# Tuning a nanobody against a helical site, one trial at a time

A glutamate sits on a helix of this target, with a histidine one turn away on one side and leucine, isoleucine and phenylalanine on the other, so a binder meets charge and greasy surface together. The target is a Pentapetalae protein annotated as angiotensin-converting enzyme 2, possibly just one domain of it, and the binder is a 119-residue nanobody. All structures here are models, and all outcomes are predictions from scoring their interfaces, not measurements.

Target sequence: MGDSSASYIHMVQHLIENCLIFHMSKEECMEALSKHANIEPVITSTVWNELEKENKEFFEGYNTQTQTKDDRLSEAETDELIQKMISDSTSKDHRSSSKDPADSSKDPDT

Starting nanobody: QVQLVESGGGLVQPGGSLRLSCAASGFSLRLYDLYWVRQAPGKGPEWLSHMDVLTGSTKYTDSVKGRFTISRDNAKNTLYLQMNSLKPDDTAVYYCVARRLLPKGLEYWGQGTQVTVSS

Predicted complex (target, then binder):
């Protein structure tokens, strides 16, 4: 359906980014995507590792801070949001990277 | 269809208040870094306010700090900018912007809403 392995990897990357937003560890993300999206954990781990290489400064801060629980969701809230993230990403968000880079023409003038 | 639509602009007297809204469709604002940007005639864009996607914390440029407040209603998928103590220098087109967290992410811009502060 639709594109190739590259499209699949971009979807996985997008889902990982959403997991980061909800303060999930790499292991939590691997488990959640396996459970809710049928993504093999090794694929999630591989894409996560590549994101870390490309974004070292972000992940250094992220890894230090994910151990606080002030923003962490309950298990039930987490499951519900993961289902929503997966539904949103498989229908709409995963196409996002093919758009804007060439022109940056935003409405009216930026 | 992915879209951001601003509203709430208009003509207001100095010292007055306005509340801008930015309604998103086709994606969830909860998953994005969110900004308000304005562009006054003859000037470049000024990035006024940011709501951080990870922490929810808000930041403001000095020119609006204390007068403007960014907020979000997740149930309505809408971002707001409350603008108080408006000055003629606040006259501009105001845009909301949503950016992905990582890396070179897609960003969405609204069409803009005009705010004019004039006696």
């Amino acid at each position: 359906m639709g594109d190739s392995s590259a499209s699949y990897i971009h979807m996985v990357q997008h889902l990982i980014e959403n997991c980061l937003i909800f303060h999930m560890s790499k292991e939590e993300c691997m488990e959640a995507l396996s459970k809710h999206a049928n993504i093999e954990p090794v694929i999630t781990s591989t894409v996560w590792n590549e994101l870390e290489k490309e974004n070292k400064e972000f992940f250094e801060g992220y890894n230090t801070q994910t151990q606080t629980k002030d923003d962490r969701l309950s298990e039930a809230e987490t499951d519900e949001l993961i289902q929503k993230m997966i539904s949103d990403s498989t229908s709409k968000d995963h196409r996002s990277s093919s758009k804007d880079p060439a022109d940056s023409s935003k409405d009216p003038d930026t | 269809q992915v879209q951001l639509v601003e509203s709430g602009g208009g003509l207001v007297q100095p010292g007055g208040s306005l509340r801008l809204s930015c309604a998103a469709s086709g994606f969830s604002l909860r998953l994005y870094d969110l900004y308000w940007v304005r562009q006054a005639p003859g000037k470049g864009p000024e990035w006024l306010s940011h709501m951080d996607v990870l922490t929810g914390s808000t930041k403001y440029t000095d020119s609006v700090k204390g007068r403007f407040t960014i907020s979000r209603d997740n149930a309505k998928n809408t971002l707001y900018l409350q603008m108080n103590s408006l000055k003629p220098d606040d006259t501009a087109v105001y845009y909301c912007v949503a950016r992905r967290l990582l890396p070179k992410g897609l960003e969405y811009w609204g069409q803009g809403t005009q705010v004019t502060v004039s006696s």

Numbering is sequential along each chain, with no antibody scheme. At the start, the nanobody's Arg100 in CDR3 forms a salt bridge with that glutamate, Glu17, while its CDR1 and CDR2 cover target Ile21 and Phe22. Every substitution is in the nanobody, and each trial is compared with the parent, the best design so far.

## Trial 1: P103S

P103S is predicted to stabilize the complex and is carried forward. Pro103, in CDR3, only grazes target Gln13, Glu17 and Asn55. In an adjusted pose, serine hydrogen-bonds to Glu17. Proline has no donor on either its side chain or its backbone, so supplying one beside a carboxylate plausibly explains the gain.

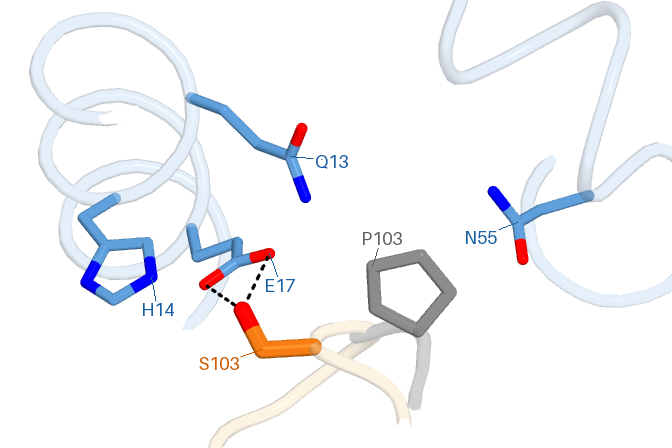
P103S near target Gln13, His14, Glu17 and Asn55, with the old side chain gray, the new one orange and target residues blue. Each close-up shows one of several predicted models, with close polar atoms joined by dashes; a bond that most other predictions lack is treated as absent in the text.

## Trial 2: S103L and G105D

S103L with G105D is superior by the score, and both enter the parent. Leu103 lies against target Gln13, His14 and Glu17, and bonds to Glu17 through its backbone. As the nanobody resettles, the backbones of its Leu101 and Leu102 also bond to Glu17, and its Leu31 reaches target Asn18.

Position 105, also in CDR3, makes no lasting contact as glycine or aspartate. Gathering backbone donors around the carboxylate looks favorable, but neither substitution can be credited alone.

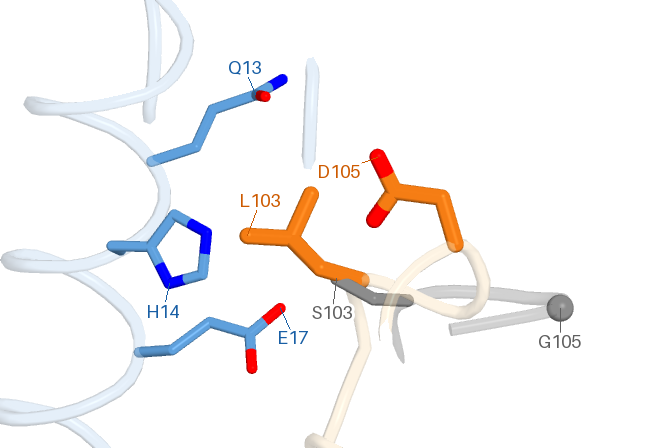
S103L and G105D with target Gln13, His14 and Glu17, the old binder overlaid on the new pose.

## Trial 3: L31G

L31G is predicted to destabilize the complex severely, so the parent stands. Leu31, in CDR1, rests on target Asn18, Ile21 and Phe22, whereas the glycine variant cannot be placed reliably. Removing the side chain probably uncovers a hydrophobic patch and may also loosen the loop.

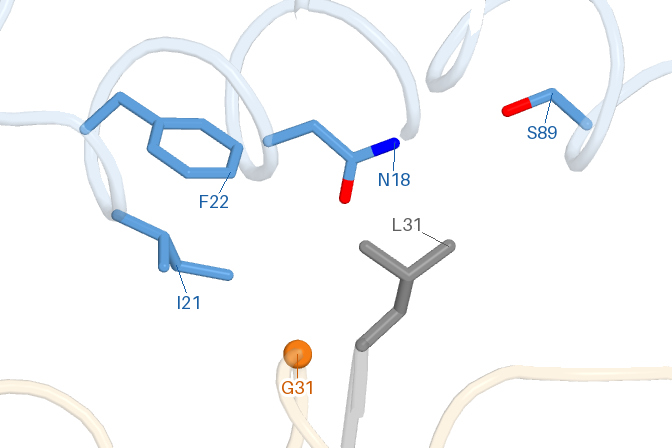
L31G near target Asn18, Ile21, Phe22 and Ser89.

## Trial 4: R100H and L103N

By the score, R100H with L103N is far inferior, and both are dropped. The parent's Arg100 pairs with target Glu17 and hydrogen-bonds to Asn18 and the His14 backbone, while Leu103 covers the neighboring helix surface. The variant has no dependable binding mode. Histidine is shorter than arginine and mostly neutral, and asparagine is more polar than leucine, so either could be responsible.

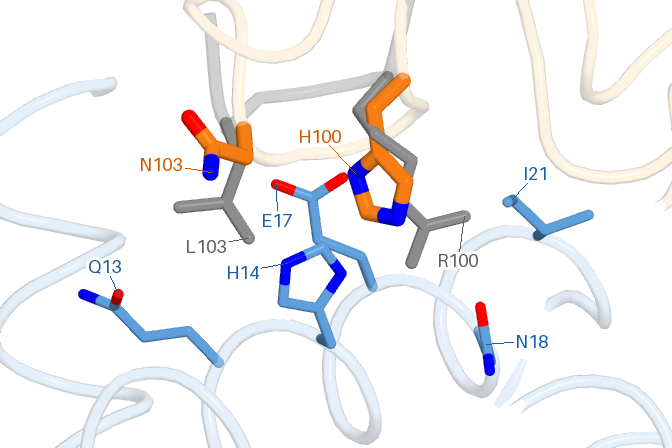
R100H and L103N overlaid on the parent's pose, with target Gln13, His14, Glu17, Asn18 and Ile21.

## Trial 5: G56N

G56N leaves the score essentially unchanged and is not adopted. The pose moves, but neither glycine nor asparagine at this CDR2 position holds a contact with the target, so the added amide apparently has nothing to offer.

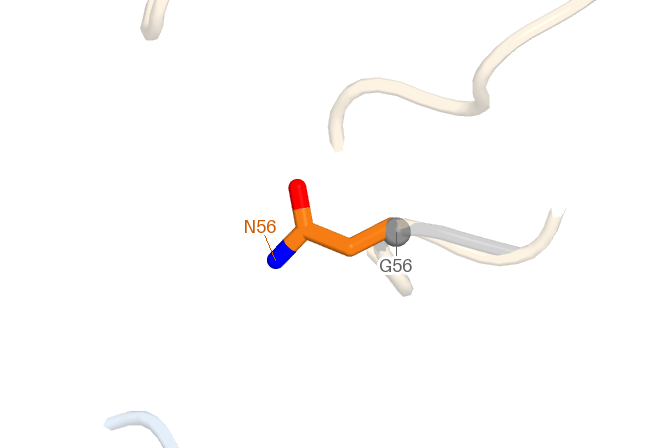
G56N, with the old binder overlaid on the new pose and no target residue near enough to draw.

## Trial 6: L31Q

A large predicted destabilization follows L31Q, which is discarded. Leucine's close fit against target Asn18, Ile21 and Phe22 gives way, in a different pose, to faint contacts with Asn18, Ile21, Met85 and Asp88. Since both glycine and glutamine fare badly, this spot seems to need nonpolar bulk.

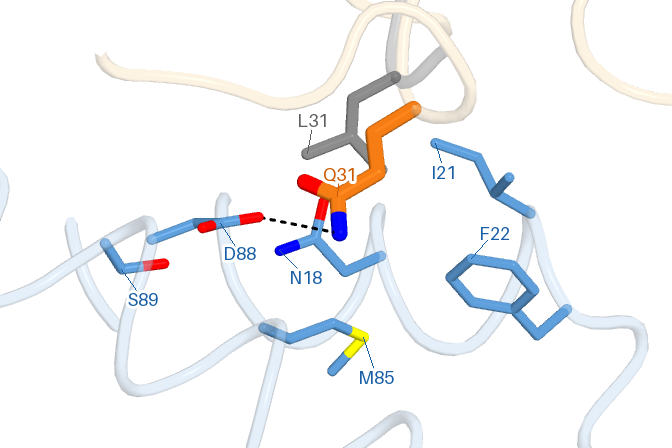
L31Q among target Asn18, Ile21, Phe22, Met85, Asp88 and Ser89.

## Trial 7: G26L

G26L scores about level with the parent, which stays. Despite some movement of the nanobody, this CDR1 position engages the target neither before nor after. A hydrophobic side chain presumably helps only when it has a surface to bury.

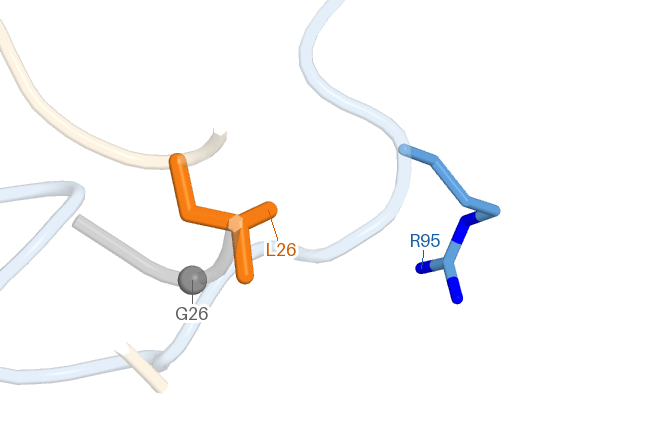
G26L with target Arg95.

## Trial 8: T55S

T55S makes no appreciable difference to the score and is set aside. It removes a methyl group in CDR2 and the pose changes, but neither threonine nor serine has a persistent partner on the target.

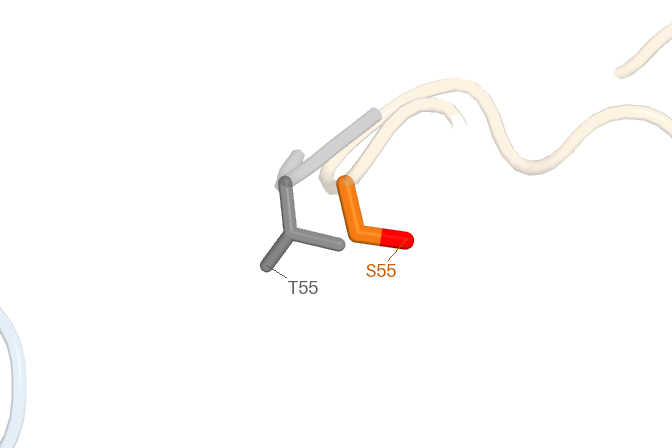
T55S, with no target residue close enough to show.

## Trial 9: R99E and L103S

R99E with L103S is inferior by the score, so neither is kept. In CDR3, Arg99 has no regular target contact, while Glu99 gains a salt bridge with target Lys106. Ser103 trades leucine's packing for hydrogen bonds to target Gln13 and Glu17.

However, the nanobody repositions, its Leu101 and Leu102 lose their backbone bonds to Glu17, and its Leu54 stops leaning on target His23. These losses may outweigh the new polar contacts, though the two substitutions cannot be separated.

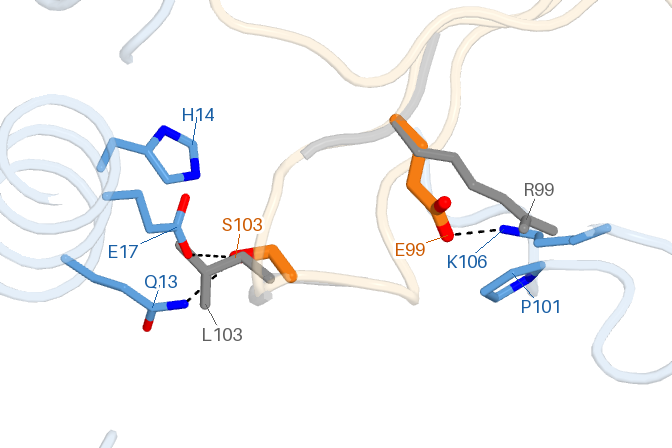
R99E and L103S with target Gln13, His14, Glu17, Pro101 and Lys106, the old binder overlaid on the new pose.

## Trial 10: L102H

L102H is predicted to destabilize the complex greatly and goes no further. Leu102, in CDR3, nestles among target Glu17, Asn55, Phe58 and Phe59, with a backbone bond to Glu17. With histidine, the modelling finds no trustworthy arrangement. A flat, polar ring is probably a poor replacement for leucine beside two phenylalanines.

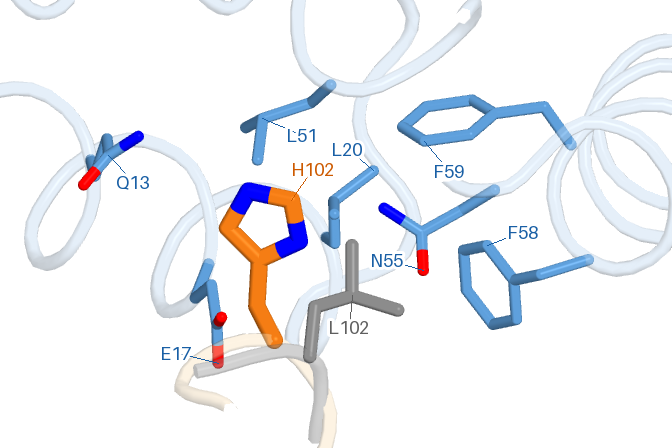
L102H overlaid on the parent's pose, with target Gln13, Glu17, Leu20, Leu51, Asn55, Phe58 and Phe59.

## Trial 11: R100Y

R100Y comes out far inferior by the score, and arginine stays. The variant's placement is too uncertain to read contacts from. Tyrosine cannot form the salt bridge to target Glu17, and its single hydroxyl is unlikely to replace arginine's bonds to His14 and Asn18. Here a change at position 100 alone is enough to cause the loss.

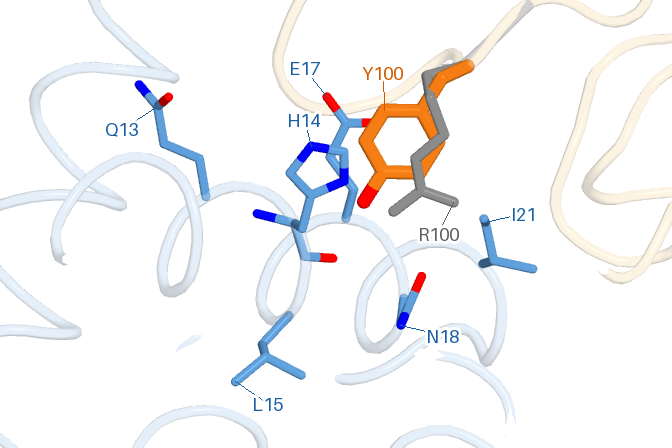
R100Y overlaid on the parent's pose, with target Gln13, His14, Leu15, Glu17, Asn18 and Ile21.

## Trial 12: T55D and L106I

T55D with L106I is predicted to leave stability much as it was, and the parent is retained. Position 55 still has no steady partner. In CDR3, isoleucine touches target His14 just as leucine does, even in an altered pose, which suggests that either shape serves.

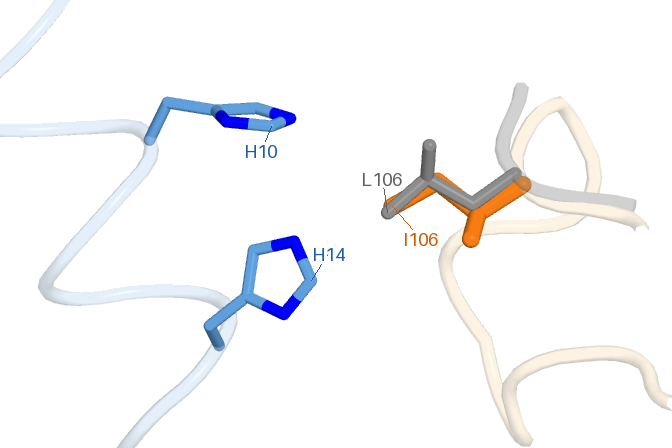
L106I beside target His10 and His14.

## Trial 13: L101F

L101F is predicted to stabilize the complex and becomes the parent. Leu101, in CDR3, contacts target Leu20 and Phe58. Phenylalanine keeps both, along with the backbone bond to Glu17, and extends its packing to Glu17 and Ile21. The larger ring seems to fill this hydrophobic surface more completely.

The accompanying rearrangement may help too, as the nanobody's Asp105 now hydrogen-bonds to target His10 and His14. In exchange, its Leu54 loses packing against target His23, and its Leu102 leaves Phe59.

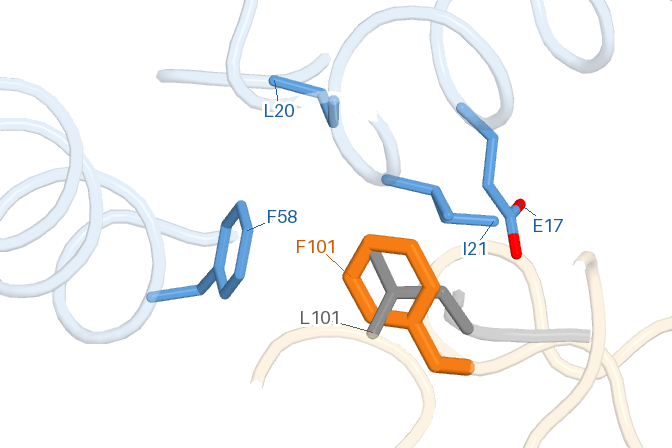
L101F with target Glu17, Leu20, Ile21 and Phe58, the old binder overlaid on the new pose.

## Trial 14: G26F and R100P

The score rates G26F with R100P far inferior, and the pair is abandoned. No credible pose emerges. Gly26 has no contact to lose, whereas Arg100 bonds to target His14, Glu17 and Asn18. Proline removes that charge and those donors while constraining the loop, making it the likelier cause, although G26F is not tested alone.

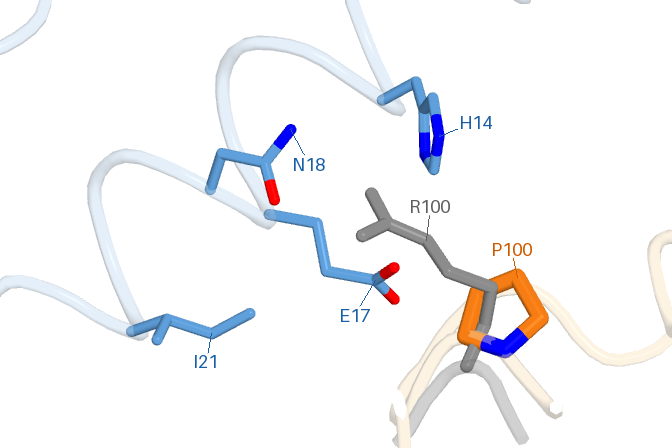
R100P near target His14, Glu17, Asn18 and Ile21.

## Trial 15: L103F

L103F is predicted to destabilize the complex, so leucine remains. The ring keeps leucine's contacts with target Gln13 and His14 and its backbone bond to Glu17, and adds packing against Glu17 and Leu51. But the nanobody moves: its Leu102 loses target Phe58, and its Asp105 loses both histidines. The extra bulk appears to gain local contact at its neighbors' expense.

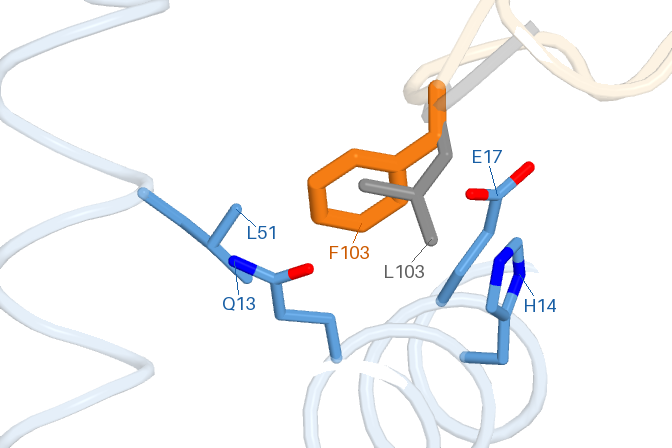
L103F with target Gln13, His14, Glu17 and Leu51.

## Trial 16: L54E and L103F

L54E with L103F is far inferior by the score, and neither is taken up. In the parent, Leu54 of CDR2 sits against target Ile21 and Phe58 and makes a backbone bond to His23. The variant yields no convincing pose. L103F alone costs less, so the glutamate probably adds to the damage by bringing a charge onto a nonpolar surface.

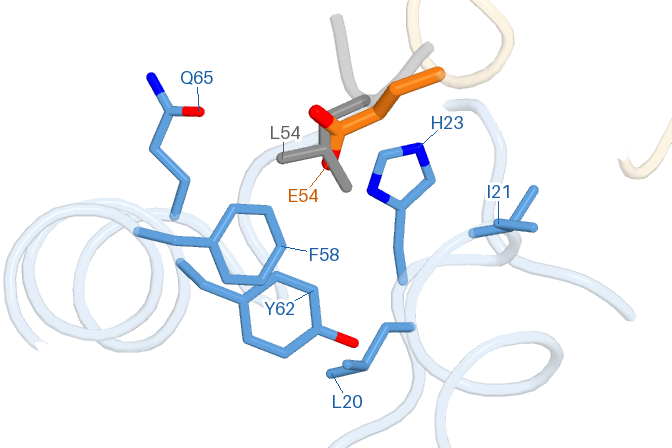
L54E near target Leu20, Ile21, His23, Phe58, Tyr62 and Gln65.

## The best design and what the target wants

The best design comes from trial 13 and carries L101F, P103L and G105D. It is far superior to the start by the score, and its interface is modelled with confidence.

Final nanobody: QVQLVESGGGLVQPGGSLRLSCAASGFSLRLYDLYWVRQAPGKGPEWLSHMDVLTGSTKYTDSVKGRFTISRDNAKNTLYLQMNSLKPDDTAVYYCVARRFLLKDLEYWGQGTQVTVSS

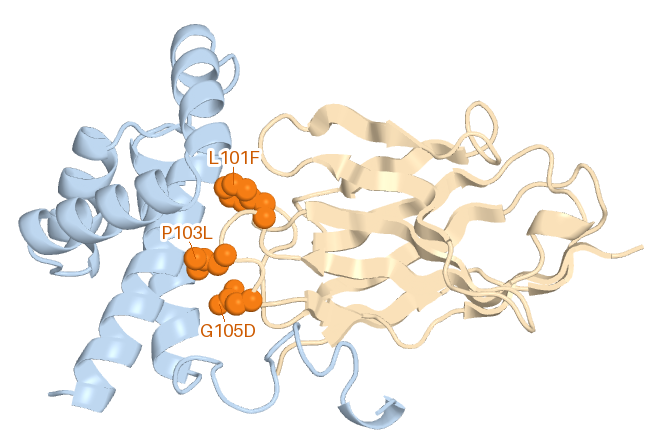
The final complex, with the target pale blue, the nanobody pale orange and the side chains that differ from the start as orange spheres.

The predictions favor a CDR3 organized around target Glu17, with arginine at nanobody position 100 for the salt bridge and backbone hydrogen bonds from positions 101 to 103. They favor phenylalanine at 101 over target Leu20, Ile21 and Phe58, leucine at 102 beside Phe58, and leucine at 103 against Gln13 and His14. The nanobody's Asp105 reaches target His10 and His14, though its own contribution is never isolated.

In the other loops, the predictions favor keeping Leu31 and Leu54 on the hydrophobic surface around target Ile21. Nanobody positions 26, 55 and 56 show little response to the changes in trials 5, 7, 8 and 12, and 106 appears to accept leucine or isoleucine.

They disfavor replacing Arg100, stripping the side chain from 31, putting polar residues at 31, 102 and probably 54, and enlarging 103 to phenylalanine. A new contact seems worth having only when the bonds and packing around it largely survive.